# Varying a minibinder against a Xanthomonadaceae helix-turn-helix protein

The binder covered a mostly helical patch on a helix-turn-helix protein from Xanthomonadaceae. This surface offered a tryptophan to pack against, several positively charged arginines, and serine and threonine hydroxyls for hydrogen bonding, with the N-terminal loop along one edge.

Target sequence: MANSHEPKRLNPQELSELHALPDDAVVTSIEAAAFLRLTPRTLAWTRSQRPESHPPHLVVGSRTIRYRMGDLRAHMKRRGADMEG

Starting binder, 86 residues: LPNLSESLKQKIKEKLEDKVYEREPKVENMHLDEEVHTEFANMSMEVMSQYLSKKEIEELGAEIIQKLLDEFFAYVVKRVKKRLAQ

Predicted structure:
Amino acid sequence: MANSHEPKRLNPQELSELHALPDDAVVTSIEAAAFLRLTPRTLAWTRSQRPESHPPHLVVGSRTIRYRMGDLRAHMKRRGADMEG
Amino acid sequence: LPNLSESLKQKIKEKLEDKVYEREPKVENMHLDEEVHTEFANMSMEVMSQYLSKKEIEELGAEIIQKLLDEFFAYVVKRVKKRLAQ
């Protein structure tokens, strides 16, 4: 799943803090990828090439991508339900 | 579905290496930079389209493309770091 050359992942405490954020919290694409258990490249590719499979996102300013935690949680529920299909 | 040959992957990797090197990146932080990942994904699709048709890319499928992006990124980061350290 994760590329073996990726030097770092969020440590268990950072992941726990991420999962504890309220639904209104806004996170970066690096954090969103970690929450979704994807590489940041996969999340970026999906945003561009498979938008129907990508969670809702925000564009702040001209190019800054951010995600609401509530949207990420809802996306995870859909992804899990679709796989159980 | 056809897999990419190692020869074709190497051609793509070398083109990607040159494109990334031209940007003179801050290599020690490439893994943490949001823009790097987005630009690399877009650049990889552009370079792949120089060798593969739209239909051939579609036939690879999302899972294979995602694995290729990770393989290309690992190669390119290693190569660019090496060149910039000279």

In the starting design, binder residues Ala41, Met45, Ala62, Ile65, Gln66 and Leu69 gathered around target Trp45, while the binder's His37, Asp70 and Phe73 engaged target Arg41. Binder Glu34 reached target Ser29 and Arg66, and binder His31 lay against the N-terminal loop. All structures and outcomes here reflect how a computer model saw the interface, and none was measured at the bench. Each mutant was made from, and compared with, the best design so far, called the incumbent.

## Gln66Pro

Gln66Pro was predicted to bind more tightly, and it became the incumbent. Like the glutamine, the proline rested against target Thr42 and Trp45, although binder His31 lost its hydrogen bond to the target's His5 backbone and its contact with Glu6. Proline is often tolerated near the start of a helix, as here in helix 5, and its rigid, nonpolar ring may have suited the tryptophan.

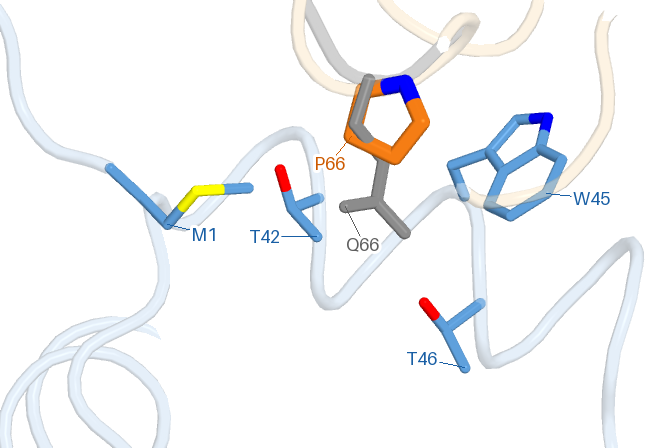
Gln66Pro, with the old side chain in gray, the new one in orange, and target residues including Thr42 and Trp45 in blue. Dashes in these pictures mark polar contacts in a single prediction; the description keeps to bonds found in a majority of the models.

## Glu34Pro

Glu34Pro, in helix 3, was expected to hurt badly. The glutamate had hydrogen-bonded to the backbone and side chain of target Ser29, touched Ile30 and formed a salt bridge with Arg66. The mutant could not be placed reliably on the target. Proline offers none of that polar chemistry and may also have strained the helix.

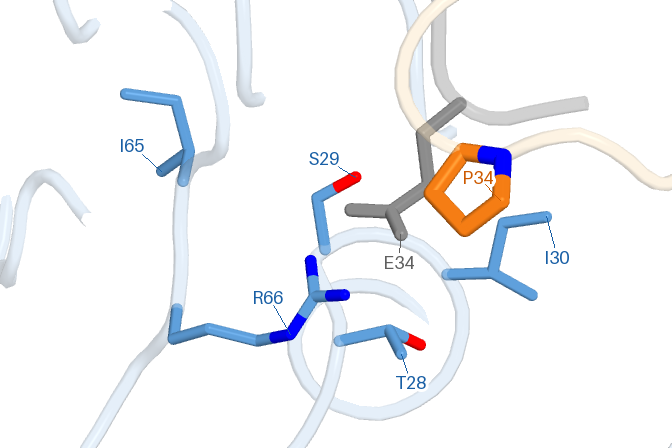
Glu34Pro beside target Ser29, Ile30 and Arg66.

## Leu32Asn

Leu32Asn was expected to help and was carried forward. Both side chains at this helix 2 position only grazed target Lys8 and Ile30, while neighboring binder His31 regained contact with target Glu6. These small differences did not clearly explain the gain.

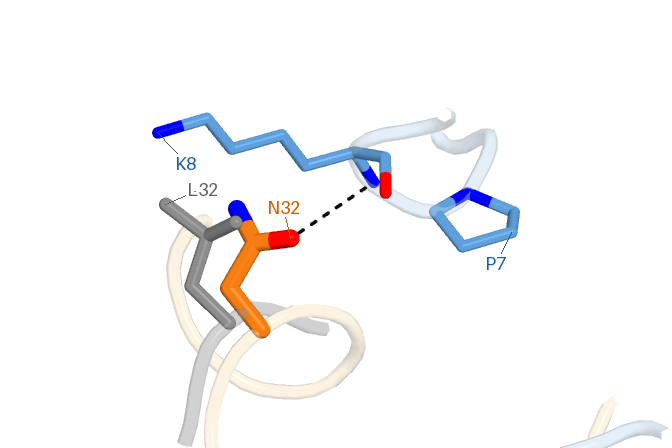
Leu32Asn near target Pro7 and Lys8.

## Asn32Tyr + Asp70Tyr

With Asn32Tyr + Asp70Tyr, the design was predicted to bind far more weakly, and no convincing complex emerged. Binder Asn32 had been peripheral, whereas Asp70, in helix 5, had hydrogen-bonded to target Thr39 and paired with the charge of Arg41. Losing the aspartate seemed the likelier cause, but this mutant could not separate the two mutations.

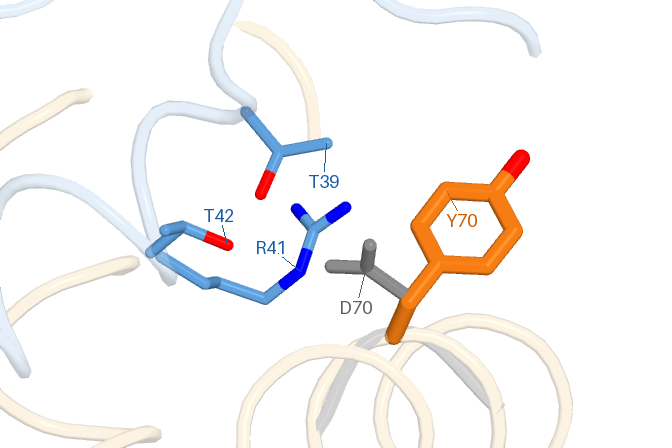
Asp70Tyr, laid onto the earlier design's pose, with target Thr39, Arg41 and Thr42.

## Lys81His

The Lys81His mutant was predicted to bind more weakly. Neither side chain, late in helix 5, kept a consistent contact with the target. Binder His31 slipped off target Glu6, but that had also happened with the favorable Gln66Pro, so the contacts left this result unexplained.

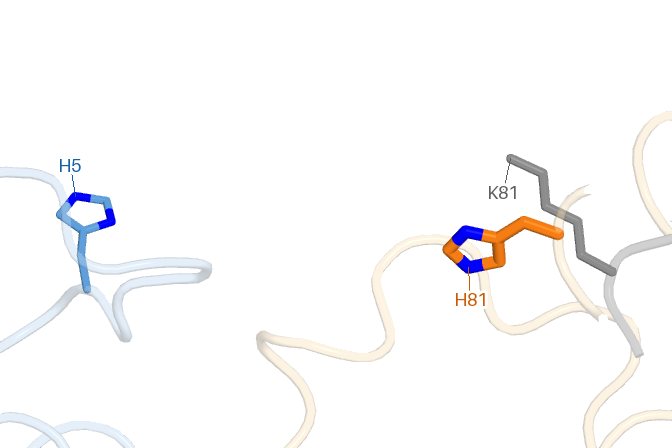
Lys81His shown with target His5.

## Ala41Glu

Ala41Glu was expected to hurt severely. The small helix 3 alanine had sat just within reach of target Arg41, Ala44 and Trp45, and with glutamate the binder's position became uncertain. Despite the nearby arginine, a carboxylate was probably costly to bury beside the tryptophan.

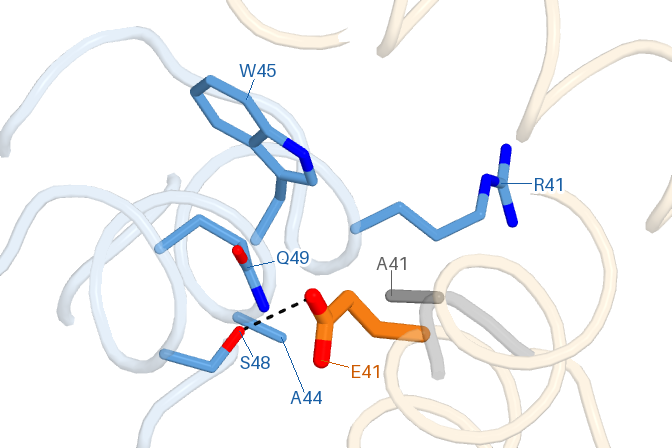
Ala41Glu among target Arg41, Ala44 and Trp45.

## Leu69Tyr

Leu69Tyr was predicted to bind much more weakly. The helix 5 leucine had pressed against target Trp45, and the mutant had no dependable docking arrangement. Aromatic rings can pair well with tryptophan, but the longer, stiffer tyrosine probably did not fit the space that leucine filled.

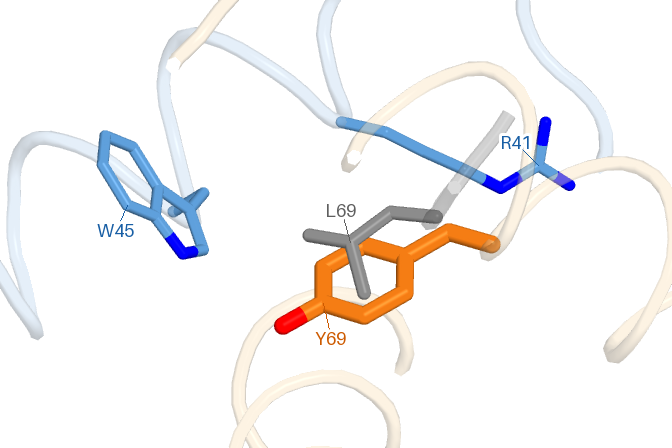
Leu69Tyr next to target Arg41 and Trp45.

## Thr38Glu + Ala41Val

Together, Thr38Glu + Ala41Val were expected to help, and both joined the incumbent. At binder position 38, a hydrogen bond to target Arg47 became a salt bridge. At position 41, valine packed against target Arg41 and Trp45, which alanine had only brushed. Binder His31 again lost target Glu6. Charge pairing and fuller nonpolar packing were both plausible benefits, but neither mutation was tested alone.

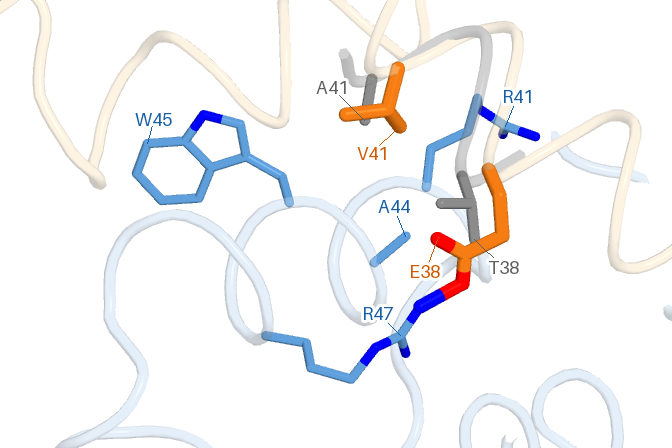
Thr38Glu + Ala41Val with target Arg41, Ala44, Trp45 and Arg47.

## Asn32Tyr

On its own, Asn32Tyr left predicted binding about the same, so the asparagine stayed. In this incumbent it leaned on target Arg9, and tyrosine did likewise. That tolerance pointed to Asp70Tyr as the trouble in the earlier double mutant, although the background had since changed.

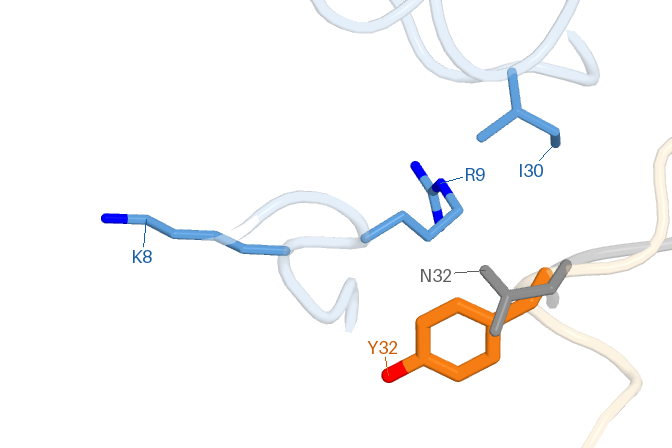
Asn32Tyr near target Lys8, Arg9 and Ile30.

## Met45Pro

Met45Pro was expected to hurt greatly. The methionine had formed part of the wall around target Trp45, and no trustworthy binding mode remained. Well inside helix 3, proline would remove a backbone hydrogen bond as well as the long side chain, probably distorting this face of the binder.

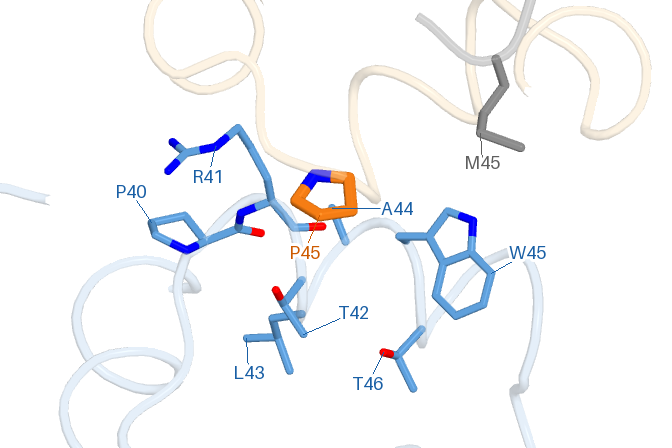
Met45Pro, laid onto the earlier design's pose, with target Pro40 through Thr46.

## Glu34Phe + Glu38Gln

The Glu34Phe + Glu38Gln mutant was predicted to bind far more weakly. Binder Phe34 spread across target Ser29, Ile30, Pro40, Leu43, Ala44 and Arg47, but the hydrogen bonds to Ser29 and the salt bridge to Arg66 were gone. Binder Gln38 touched target Ala44 instead of pairing with Arg47. Elsewhere, binder His31 regained target Glu6, and binder Phe40 lost contact with target Arg41. Broader packing apparently could not replace the polar interactions.

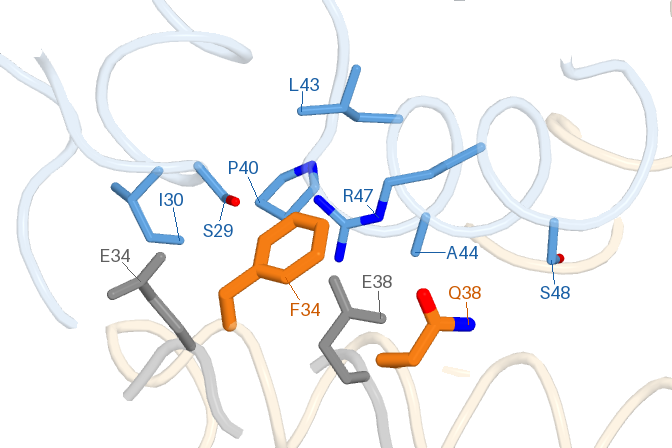
Glu34Phe + Glu38Gln with target Ser29, Ile30, Pro40, Ala44 and Arg47.

## Glu34Arg

Reversing a charge with Glu34Arg was expected to hurt badly, and the binder found no well-defined position. The glutamate had nestled against target Thr28, Ser29 and Ile30 while pairing with Arg66. An arginine there would probably crowd the site and repel that partner.

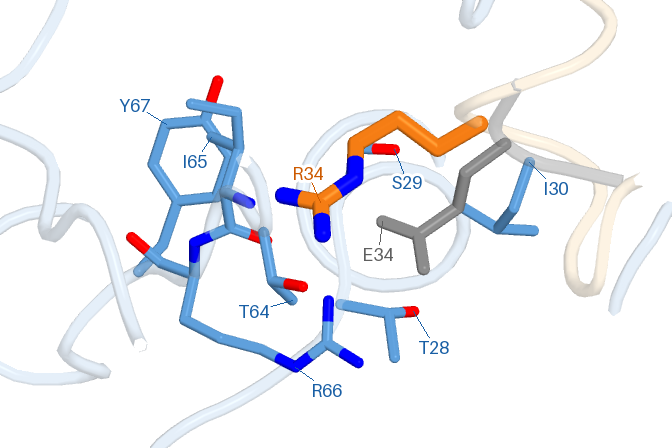
Glu34Arg, laid onto the earlier design's pose, with target Ser29, Ile30 and Arg66.

## Glu38Val + Asp70Trp

Much weaker binding was predicted for Glu38Val + Asp70Trp, whose complex was too uncertain to interpret. The mutations removed the acidic partners of target Arg47 and Arg41, and with Asp70 went the group that hydrogen-bonded to target Thr39. Either loss, or the bulk of tryptophan, could have been responsible.

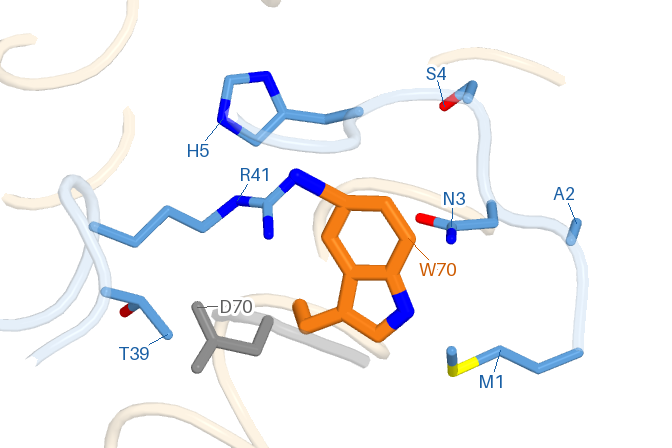
Asp70Trp with target Thr39, Arg41 and the N-terminal residues Met1 through His5.

## His31Trp

His31Trp was predicted to bind more weakly. The helix 2 histidine had rested on target Pro7, whereas tryptophan lay against target His5, and binder Phe40 lost its contact with target Arg41. The larger ring may have shifted how the binder sat.

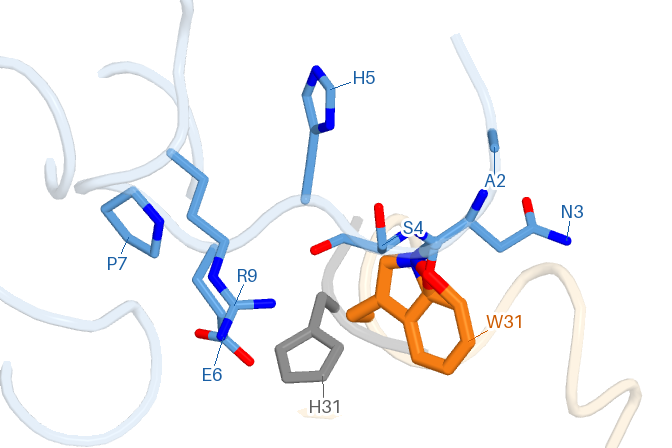
His31Trp along the target's N-terminal loop, including His5, Glu6 and Pro7.

## Asn32Trp + Pro66Ala

The combination Asn32Trp + Pro66Ala was expected to hurt severely and gave no reliable placement. Binder Asn32 had contacted target Arg9, and binder Pro66 had fitted against target Thr42 and Trp45. The earlier single mutants made the loss of proline a reasonable suspect, though tryptophan might have clashed where tyrosine did not.

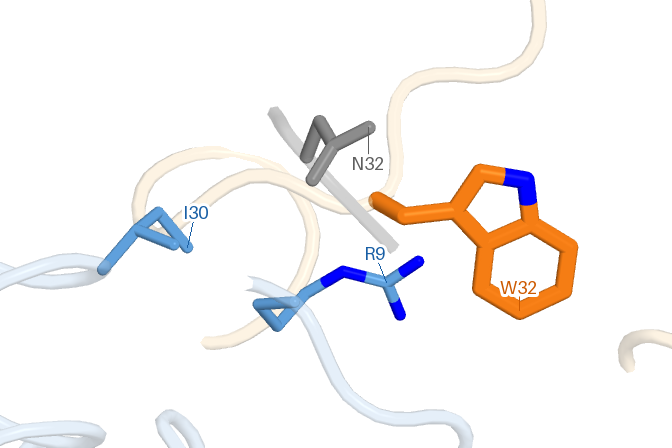
Asn32Trp, laid onto the earlier design's pose, with target Arg9 and Ile30.

## Asn32Asp + Leu69Asp

Asn32Asp + Leu69Asp was predicted to bind far more weakly, with the binder's orientation left unresolved. Aspartate at binder position 32 might in principle have suited target Arg9. At position 69, however, it put a charge where leucine had covered target Trp45, which was probably the larger effect, although it was not isolated.

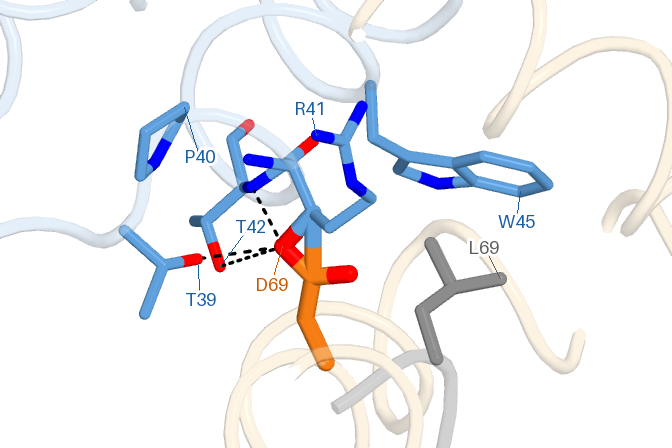
Leu69Asp near target Arg41, Thr42 and Trp45.

## Glu34Gln

Glu34Gln was expected to hurt greatly. Glutamine still touched target Ser29 but lost the hydrogen bonds to it and the salt bridge with Arg66. It instead met target Ile65 and hydrogen-bonded to the backbone of Arg63 and Ile65, while binder His37 stopped packing against target Arg41. Because glutamine has nearly the shape of glutamate, this was the clearest suggestion that the negative charge itself mattered.

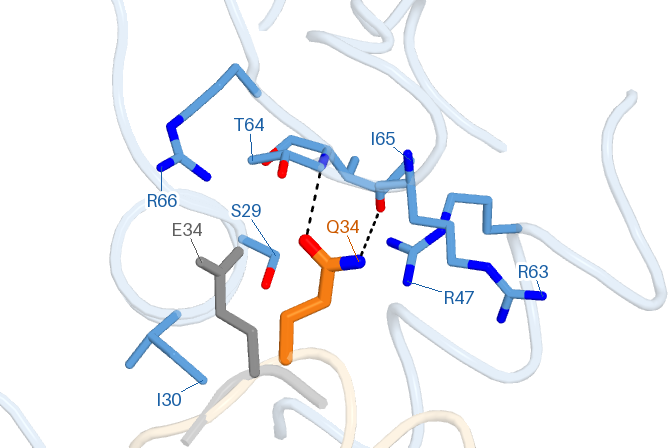
Glu34Gln with target Ser29, Arg63, Ile65 and Arg66.

## Leu69Trp

With Leu69Trp, the design was predicted to bind much more weakly, and no credible pose replaced the one in which leucine met target Trp45. As with tyrosine, a large ring probably overfilled the space.

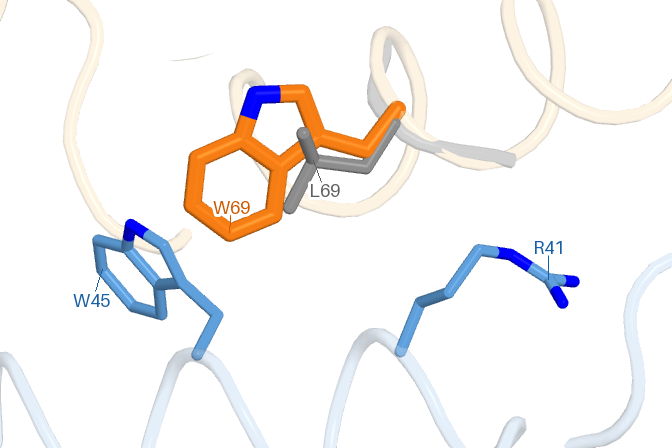
Leu69Trp, laid onto the earlier design's pose, with target Arg41 and Trp45.

## Asp70His

Asp70His was expected to hurt badly and left the binding geometry in doubt. Histidine is bulkier and mostly neutral, so it could not reproduce the salt bridge to target Arg41 and might also have missed the hydrogen bond to Thr39. This single mutation supported the suspicion raised by both double mutants that replaced binder Asp70.

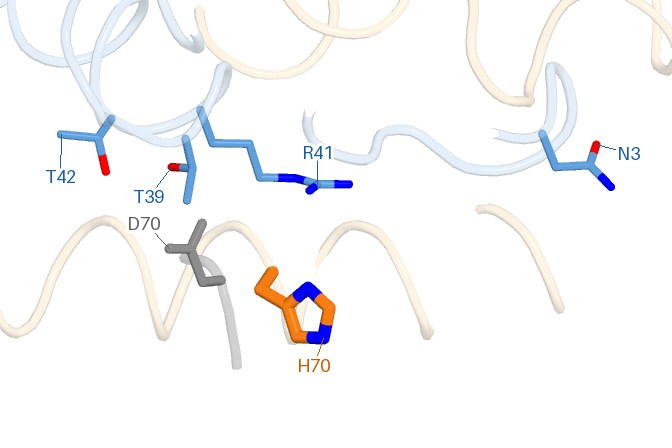
Asp70His beside target Thr39, Arg41 and Thr42.

## The final design and what this target wants

The best design carried Leu32Asn + Thr38Glu + Ala41Val + Gln66Pro. It was predicted to bind far more tightly than the start, and its interface was modelled with confidence.

Final binder: LPNLSESLKQKIKEKLEDKVYEREPKVENMHNDEEVHEEFVNMSMEVMSQYLSKKEIEELGAEIIPKLLDEFFAYVVKRVKKRLAQ

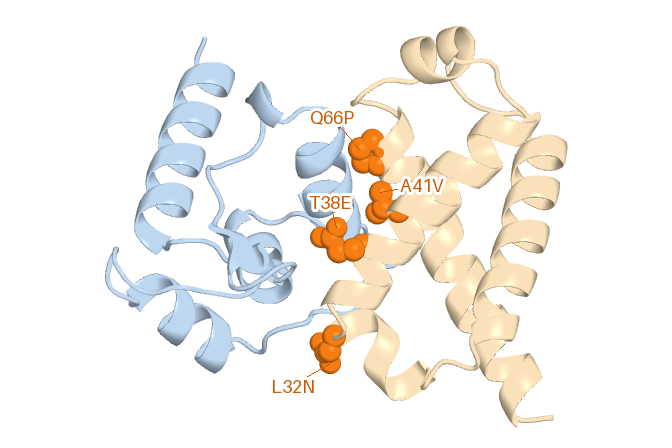
The whole final complex, with the target in pale blue, the binder in pale orange and the side chains that differ from the start as orange spheres.

The predictions favored acidic side chains facing the target's arginines. Binder Glu34 paired with target Arg66 and hydrogen-bonded to Ser29, and binder Asp70 did the same with target Arg41 and Thr39. Every mutant that replaced either acid fared far worse. Binder Glu38 opposite target Arg47 fitted the pattern, though that position was only ever changed in double mutants.

Around target Trp45, they favored a close-fitting nonpolar cluster of binder Val41, Met45, Ala62, Ile65, Pro66 and Leu69. The binder's His37, Phe40 and Phe73 lined target Arg41 but were never varied. At the binder's edge, histidine was preferred to tryptophan at position 31, and position 32 accepted asparagine or tyrosine.

The changes to avoid, by these predictions, were neutralizing or reversing the key acids, putting a carboxylate beside target Trp45, swapping binder Leu69 for a large aromatic, and placing proline at binder position 34 or 45.